# Minibinder variants against a Paraglaciecola DUF3019 protein

A valine on one strand of the target, a DUF3019 domain-containing protein from Paraglaciecola, stood out in the binding site: the starting minibinder both packed against it and hydrogen-bonded to its backbone. Nothing here was measured; all structures and binding effects are computational predictions.

Target sequence: MRVLLACLSMVLWNEVCAEELEFSWQIQPTVCVNQHVGAQCHFTLSVQVQNQRQQEYCVYVVTLSPQQLFCSSEALLQKDLTLTIDDNTSLLLKNVQGETFLQQPLSVKSTQRSTRFRVNNPWSLF

Starting binder, 92 residues: GEEYELEEAIYPILYIIQQNPGSDSEAIYERVEELFEQLFEEFEDDPDETYRKARELMRDALPANMNEAGRRMMRRIRRMLERIYRRYRRRQ

Folding the sequences together gives this model.
């Protein structure tokens, strides 16, 4: 009886102690690969959002300023986004009050050799 | 610098995969295999790190939710990468 009560207690405790997340998401890929440093990079991301309280939210990409991509209040959303970025940035999930709940960095990587090695000696033609 | 050289060698391979999603082209798979073999040959002193980094960058740059053709491609590429890794690991 004590073992069963302790197991039930631990299960209940874990549920109480594990604060219910208002939002969660899975985003992939998070890296865009292009051929040239500084060029625009086009990729399609899979975004899955869990919205337990079904509150309205919007997703943004941060360029010079946050740019709204879409809004939803669905409990479970699966959406493909096609983005064009030219530098490292982030996706943000915000509620209608403007509070940021989630952030996902997005990176741009190039197949071109790093310009750092070329810049270290500008006269050598790298 | 060796870590940067490894990453710089992997991203061109991932670029080819990204540009050919769900491909059934044997030429694409042969090219990717050739590039992975060149990768492990160039970094033959540490095949464990080479494999670990390739898997890490594949996770970050390649899509997770794919149609059936895309899932078949990813399974084939993962098996190819593992087969090449095991071959170079045995040389140790």
């Amino acid at each position: 009886m004590r073992v069963l009560l302790a197991c039930l207690s631990m299960v209940l405790w874990n549920e109480v102690c594990a604060e219910e997340l208002e939002f969660s998401w899975q985003i992939q890929p998070t890296v865009c690969v292009n051929q040239h440093v500084g060029a625009q990079c086009h990729f399609t991301l899979s975004v899955q959002v869990q919205n337990q309280r079904q509150q309205e939210y919007c997703v943004y990409v941060v360029t010079l300023s946050p740019q709204q991509l879409f809004c939803s209040s669905e409990a479970l959303l699966q959406k493909d986004l096609t983005l064009t970025i030219d530098d490292n940035t982030s996706l943000l999930l915000k509620n209608v009050q403007g509070e940021t709940f989630l952030q996902q960095p997005l990176s741009v990587k190039s197949t071109q050799r790093s310009t750092r090695f070329r810049v270290n000696n500008p006269w050598s033609l790298f | 610098g060796e870590e940067y050289e490894l990453e710089e060698a992997i991203y061109p391979i991932l670029y080819i995969i990204q540009q050919n999603p769900g491909s059934d082209s044997e030429a694409i798979y042969e090219r990717v295999e050739e590039l992975f073999e060149q990768l492990f040959e160039e970094f033959e002193d540490d095949p464990d790190e080479t494999y670990r980094k390739a898997r890490e960058l594949m996770r970050d740059a390649l899509p997770a939710n794919m149609n059936e053709a895309g899932r078949r491609m990813m399974r084939r590429i993962r098996r190819m990468l593992e087969r090449i890794y095991r071959r170079y690991r045995r040389r140790q």

Each mutant was built on and compared with the reference, the best design up to that point. Mutations always refer to the binder.

## 1. Y15F+Q18M+L62W

In binder helix 1, Tyr15 lay against target Val33, Asn34, Gln35 and Thr111, and Gln18 against target Val33. The backbone of binder loop residue Leu62 hydrogen-bonded to target Gln28. With Y15F+Q18M+L62W, the binder was predicted to bind less avidly. No reliable binding arrangement emerged, and the loss could not be assigned to one mutation.

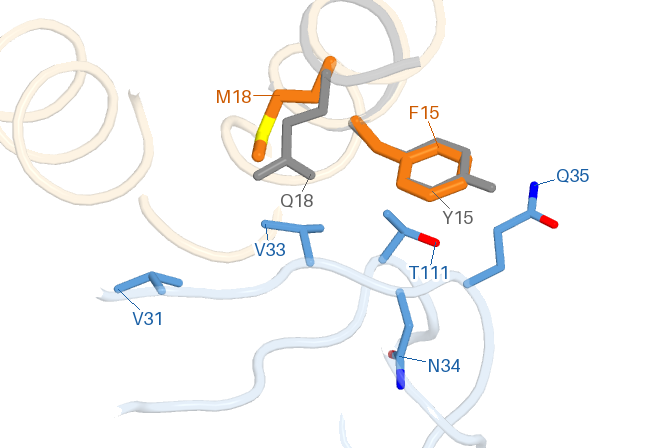
Y15F and Q18M overlaid on the reference pose, with old side chains gray, new ones orange, and target Val31, Val33, Asn34, Gln35 and Thr111 blue. These views use one predicted model apiece and draw its polar contacts as dashes; the text follows the consensus of the predictions, so the two can differ.

## 2. Y11Q+A64S

Binder Tyr11, in helix 1, touched target Val31, Val33 and Lys109, while Ala64 in the binder loop touched target Gln28. The Y11Q+A64S change hurt predicted binding. The mutant could not be placed reliably, possibly because glutamine lacks the broad ring that covered the valines.

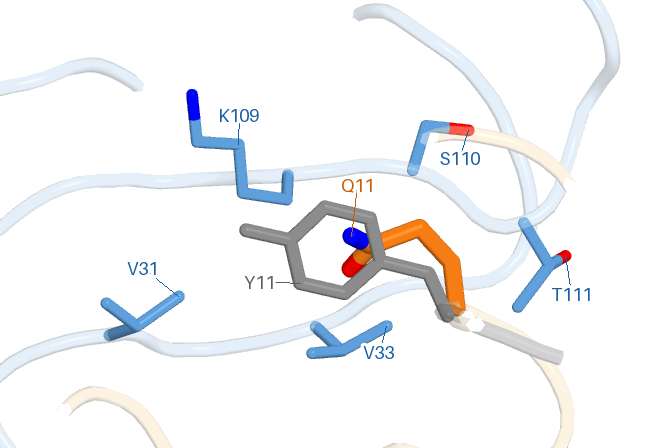
Y11Q beside target Val31, Val33 and Lys109.

## 3. Y11S+P12N

This mutant replaced binder Tyr11 together with neighbouring Pro12, which rested on target Thr111. The prediction classified it as affinity-reducing. Its position on the target was uncertain; small polar side chains probably replaced the packing of these rings poorly.

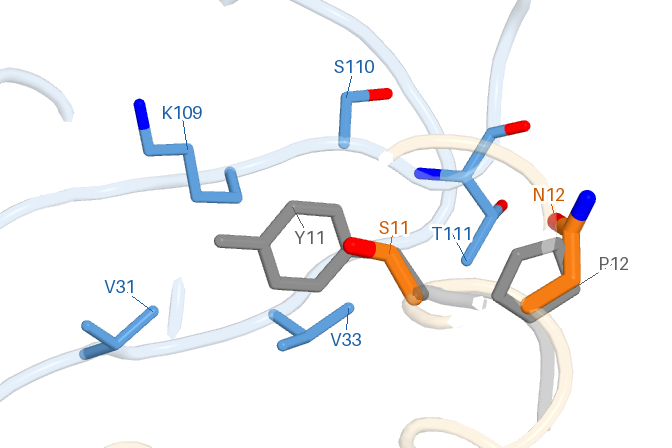
Y11S+P12N overlaid on the reference pose, near target Val31, Lys109 and Thr111.

## 4. L14A

Binder Leu14, in helix 1, had no consistent target contact. L14A was flagged in the prediction as probably tighter, and became the reference. Alanine only grazed target Val33, so removing bulk may have helped the helix settle against the strand.

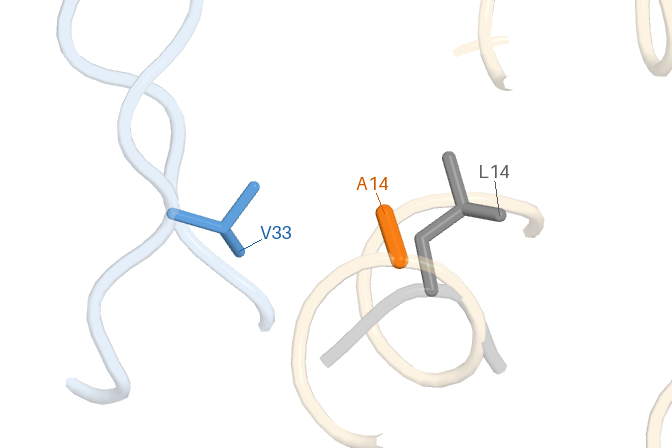
L14A beside target Val33.

## 5. Y15L+Q18F+N65Q

Binder Tyr15 now also hydrogen-bonded to target Gln35, Gln18 bonded to the backbone of target Val31 and Val33, and loop residue Asn65 touched target Ser46. In the calculations, Y15L+Q18F+N65Q appeared to compromise binding severely. No dependable pose remained. Leucine and phenylalanine cannot supply those side-chain hydrogen bonds, which may have contributed.

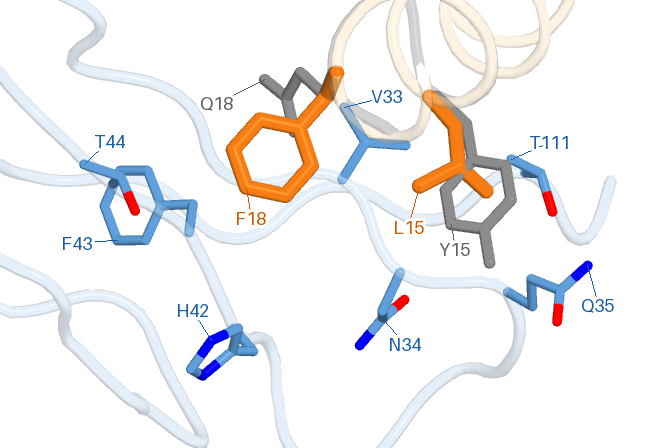
Y15L and Q18F overlaid on the reference pose, near target Val33, Gln35 and His42.

## 6. Y15I

Here binder Tyr15, spanning target Val33 to Gln35 and Thr111, was changed alone. With Y15I, the binder was expected to bind far less avidly. It found no convincing placement, suggesting that a short, branched side chain could not cover this partly polar patch.

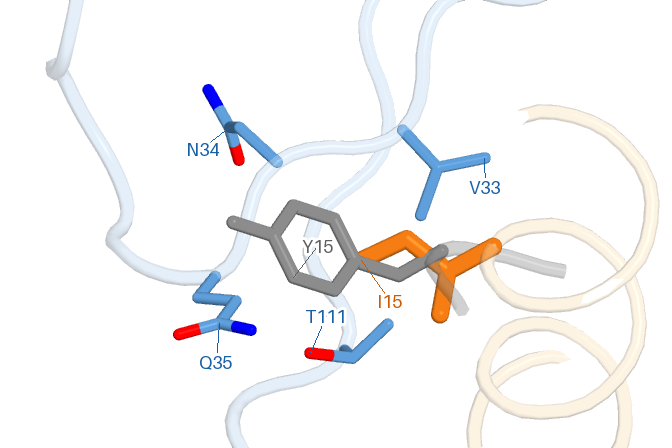
Y15I beside target Val33, Asn34, Gln35 and Thr111.

## 7. E8D

Binder Glu8, in helix 1, leaned on target Ser114. The E8D change was about neutral for modelled binding and was not kept. The shorter aspartate scarcely reached that serine. As the binder shifted, its Tyr11 gained packing on target Val31 and its Gln18 lost hydrogen bonds to the target backbone, effects that perhaps cancelled.

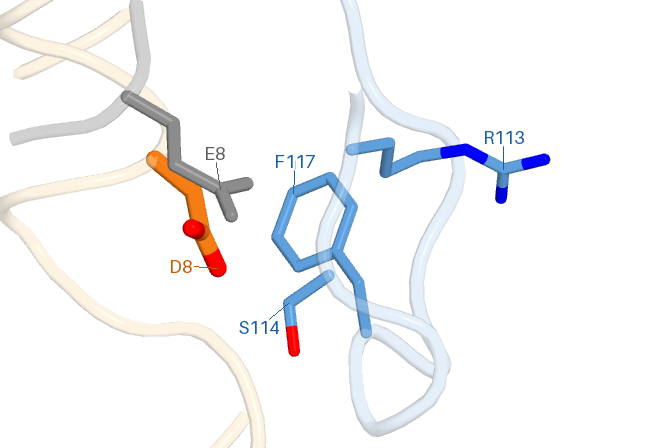
E8D beside target Arg113, Ser114 and Phe117.

## 8. A9R+Y15R+L62G

Binder Ala9, in helix 1, grazed target Arg113, Tyr15 covered the patch around target Gln35, and the Leu62 backbone bonded to target Gln28. The mutant was computationally classified as affinity-enhancing and became the reference.

Binder Arg15 kept the packing and bonded to the backbone of target Val33. Binder Arg9 had no lasting partner, and Gly62 skimmed target Gln28 and Pro29. The shifted pose added a salt bridge from binder Glu8 to target Arg113, a possible source of the gain.

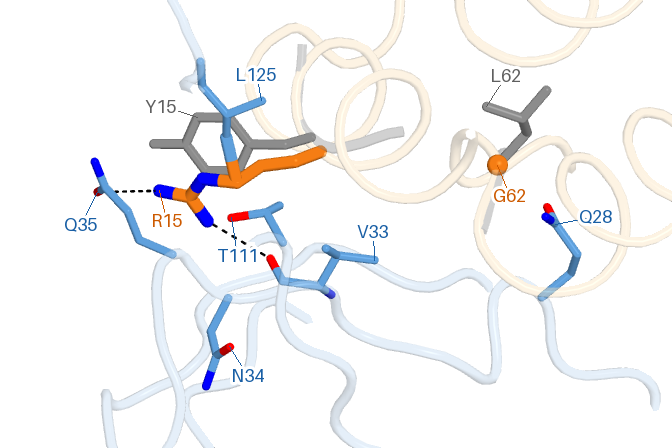
Y15R and L62G with target Gln28, Val33, Gln35 and Thr111.

## 9. R15Y

This mutation returned binder Arg15, bonded to the backbone of target Val33, to tyrosine. R15Y was flagged as probably tighter in the model and was carried forward. The ring covered the same patch, perhaps more snugly than flexible arginine. The preceding gain therefore likely came from A9R, L62G or both.

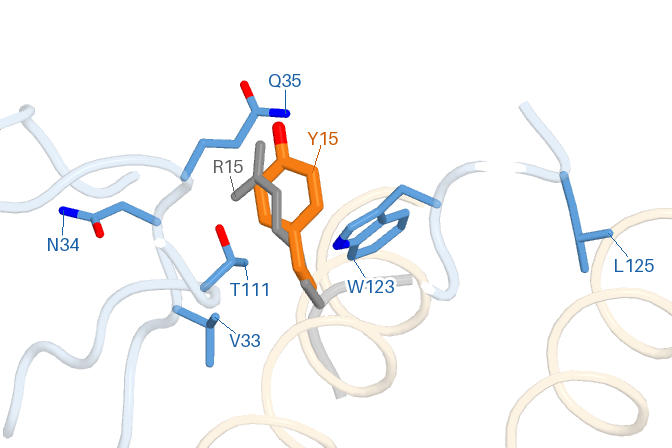
R15Y beside target Val33, Asn34, Gln35 and Thr111.

## 10. R9G+A61M

Binder Arg9 lacked a stable contact, while Ala61, in helix 3, sat on target Val31. As computed, R9G+A61M appeared to boost binding, and both mutations were kept. Binder Gly9 brushed target Arg113, Met61 stayed on target Val31, and Tyr15 regained its bond to target Gln35. Methionine may have covered the valine more fully, though it was not tested alone.

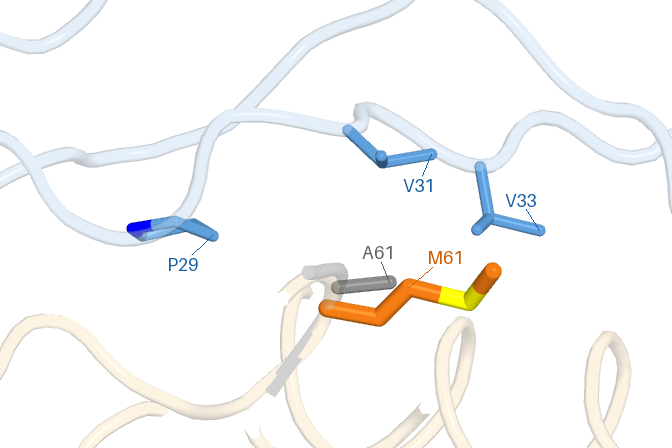
A61M beside target Pro29, Val31 and Val33.

## 11. Y11N+Q19L+N65S

Binder Tyr11 lay along target Lys109 to Thr111. Binder Gln19, in helix 1, hydrogen-bonded to the backbone of target His42, and binder Asn65 to target Gln28 and Ser46. With Y11N+Q19L+N65S, the binder was predicted to bind much less avidly. No trustworthy pose resulted, consistent with earlier Tyr11 replacements, although each included other mutations.

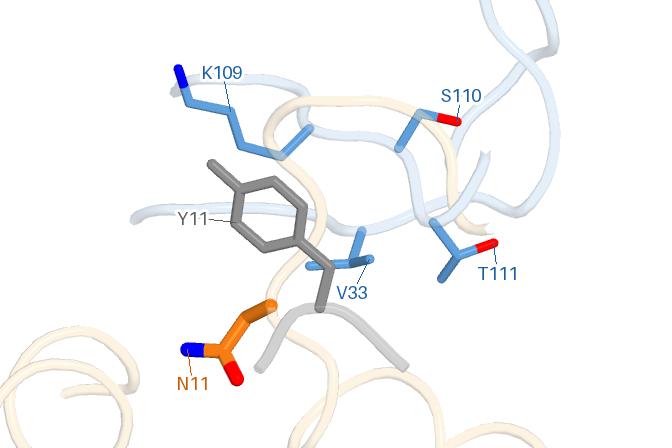
Y11N overlaid on the reference pose, near target Lys109, Ser110 and Thr111.

## 12. D60V+A64T

Binder Asp60, in helix 3, paired backbone to backbone with target Thr30 and Val31, and binder Ala64 touched target Thr44 to Ser46. The D60V+A64T change helped predicted binding and entered the reference. Binder Val60 kept the pairing and added packing on target Val31, while the hydroxyl-bearing Thr64 hydrogen-bonded to target Ser46. Binder Met66 also gained target Ile27 and Val47. Any of these could have helped.

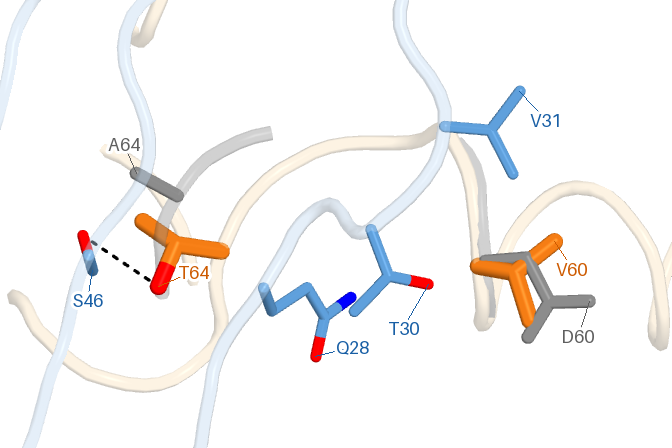
D60V+A64T near target Thr30, Val31 and Ser46, with the old binder overlaid on the new pose.

## 13. Q19H

Binder Gln19 now only brushed target His42. The prediction classified Q19H as strongly affinity-reducing. Histidine made glancing contact with target Val33 and His42, but the binder moved, losing bonds to target Gln28 and Thr30 and its Met61 packing on target Val31. The rigid ring may have fitted this edge poorly.

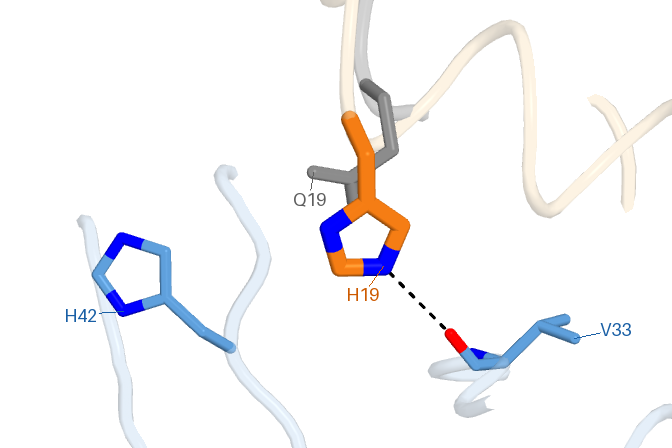
Q19H beside target Val33 and His42.

## 14. Y15W+L39A+N67Y

Binder Tyr15 bonded to target Gln35, Leu39 in helix 2 had no regular partner, and loop residue Asn67 grazed target Ser46 and Asp80. The calculation flagged this mutant as probably far looser. Binder Trp15 kept the packing without the hydrogen bond, and neither Ala39 nor Tyr67 held a contact. The pose shifted and lost bonds to target Gln28 and Val31, possibly to accommodate the larger ring.

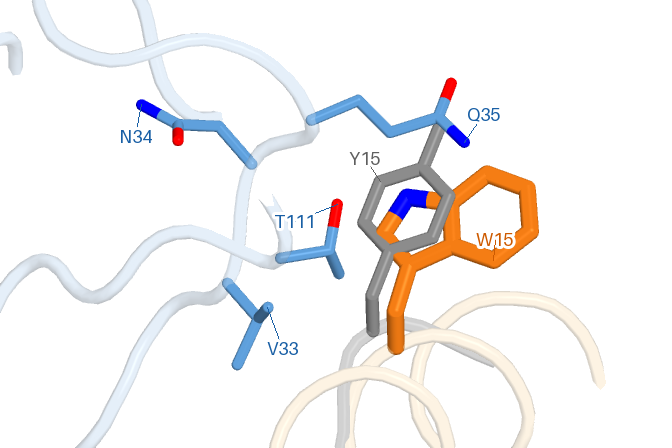
Y15W beside target Val33, Asn34, Gln35 and Thr111.

## 15. G9L+E42N

Neither binder Gly9 nor Glu42, in helix 2, consistently touched the target. In the model, G9L+E42N appeared neutral, leaving the reference unchanged. The replacements also lacked stable contacts, which probably explained the tolerance.

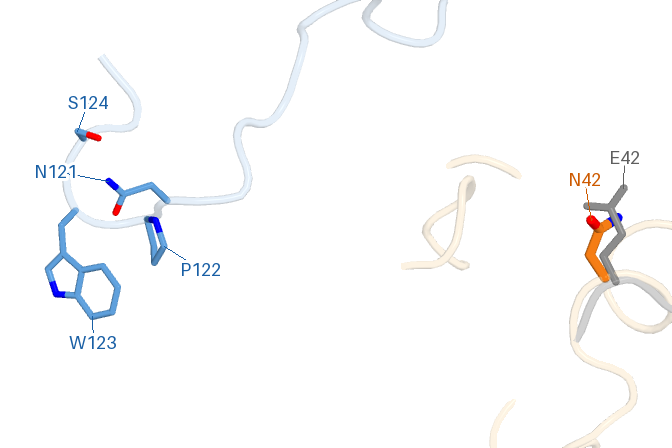
E42N with target Asn121, Pro122, Trp123 and Ser124.

## 16. M61S+M66H

Binder Met61 covered target Val31, and loop residue Met66 nestled among target Gln26, Ile27, Ser46, Val47 and Gln78. With M61S+M66H, the binder was expected to bind less avidly. In a shifted pose, serine hardly reached target Val31, while histidine lost target Ile27 and bonded to target Gln48. That bond apparently did not repay the lost nonpolar packing.

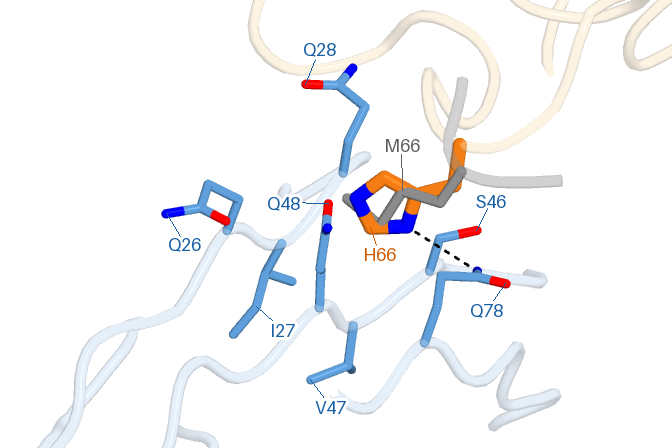
M66H among target Ile27, Val47, Gln48 and Gln78.

## 17. G9W+Q38N

Binder Gly9 and Gln38, the latter in helix 2, had no persistent target contacts. The G9W+Q38N change was roughly neutral for predicted binding and was not adopted. Binder Trp9 merely skimmed target Arg113 and binder Asn38 stayed free, suggesting that both positions were peripheral.

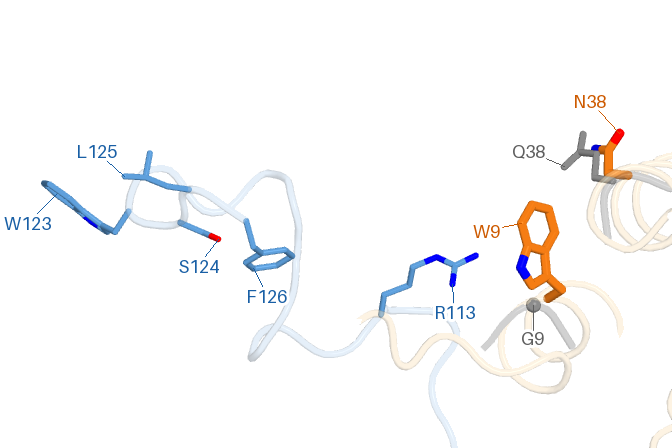
G9W+Q38N with target Arg113, Trp123 and Leu125.

## 18. R31V

Binder Arg31, in helix 2, had no lasting target contact. R31V was computationally classified as affinity-reducing. The new valine met target Leu125, the pose moved, and binder Pro12 left target Thr111 for Ser114. The added contact may have favored a poorer arrangement, but the contacts alone did not settle the cause.

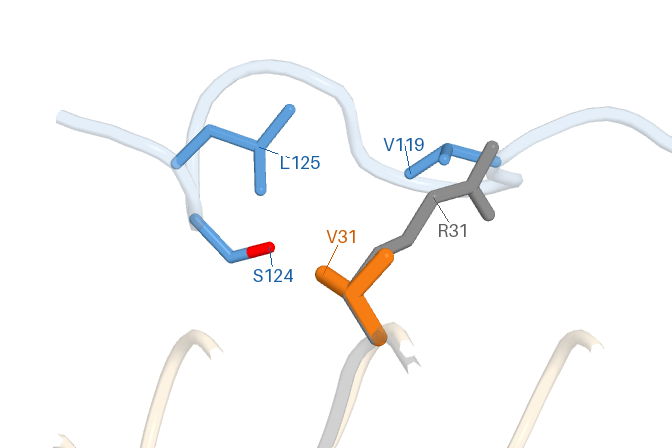
R31V near target Val119, Ser124 and Leu125, with the old binder overlaid on the new pose.

## Overall best design

Mutant 12 ranked highest, far above the start in predicted binding. It carried A9G+L14A+D60V+A61M+L62G+A64T.

Final sequence: GEEYELEEGIYPIAYIIQQNPGSDSEAIYERVEELFEQLFEEFEDDPDETYRKARELMRVMGPTNMNEAGRRMMRRIRRMLERIYRRYRRRQ

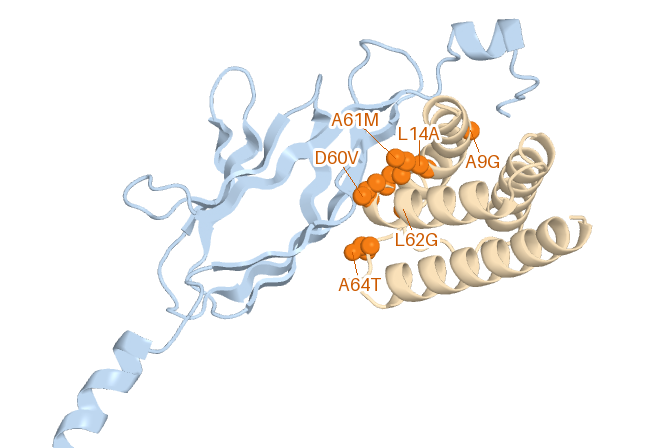
The final complex, with the target pale blue, the binder pale orange and side chains that differ from the start as orange spheres.

## What this target wants

In binder helix 1, the predictions favored Tyr11 and Pro12 against target Lys109 to Thr111, a small residue at 14, and Gln18 bonding to the backbone of target Val31 and Val33. At binder position 15, tyrosine offered both packing and a hydrogen bond to target Gln35, and outranked isoleucine and arginine in direct comparisons.

In helix 3 and the following loop, they favored backbone bonds to target Gln28, Thr30 and Val31, nonpolar Val60 and Met61 over target Val31, hydrogen-bonding Thr64 beside target Ser46, and flexible, nonpolar Met66 against target Ile27 and Val47. These side-chain preferences, like those at 11, 12 and 18, rested on combined mutations.

The predictions disfavored histidine at binder position 19, valine at 31, and combinations that put smaller polar residues at 11 or replaced the interface methionines. Binder positions 9, 38 and 42 tolerated the substitutions tried.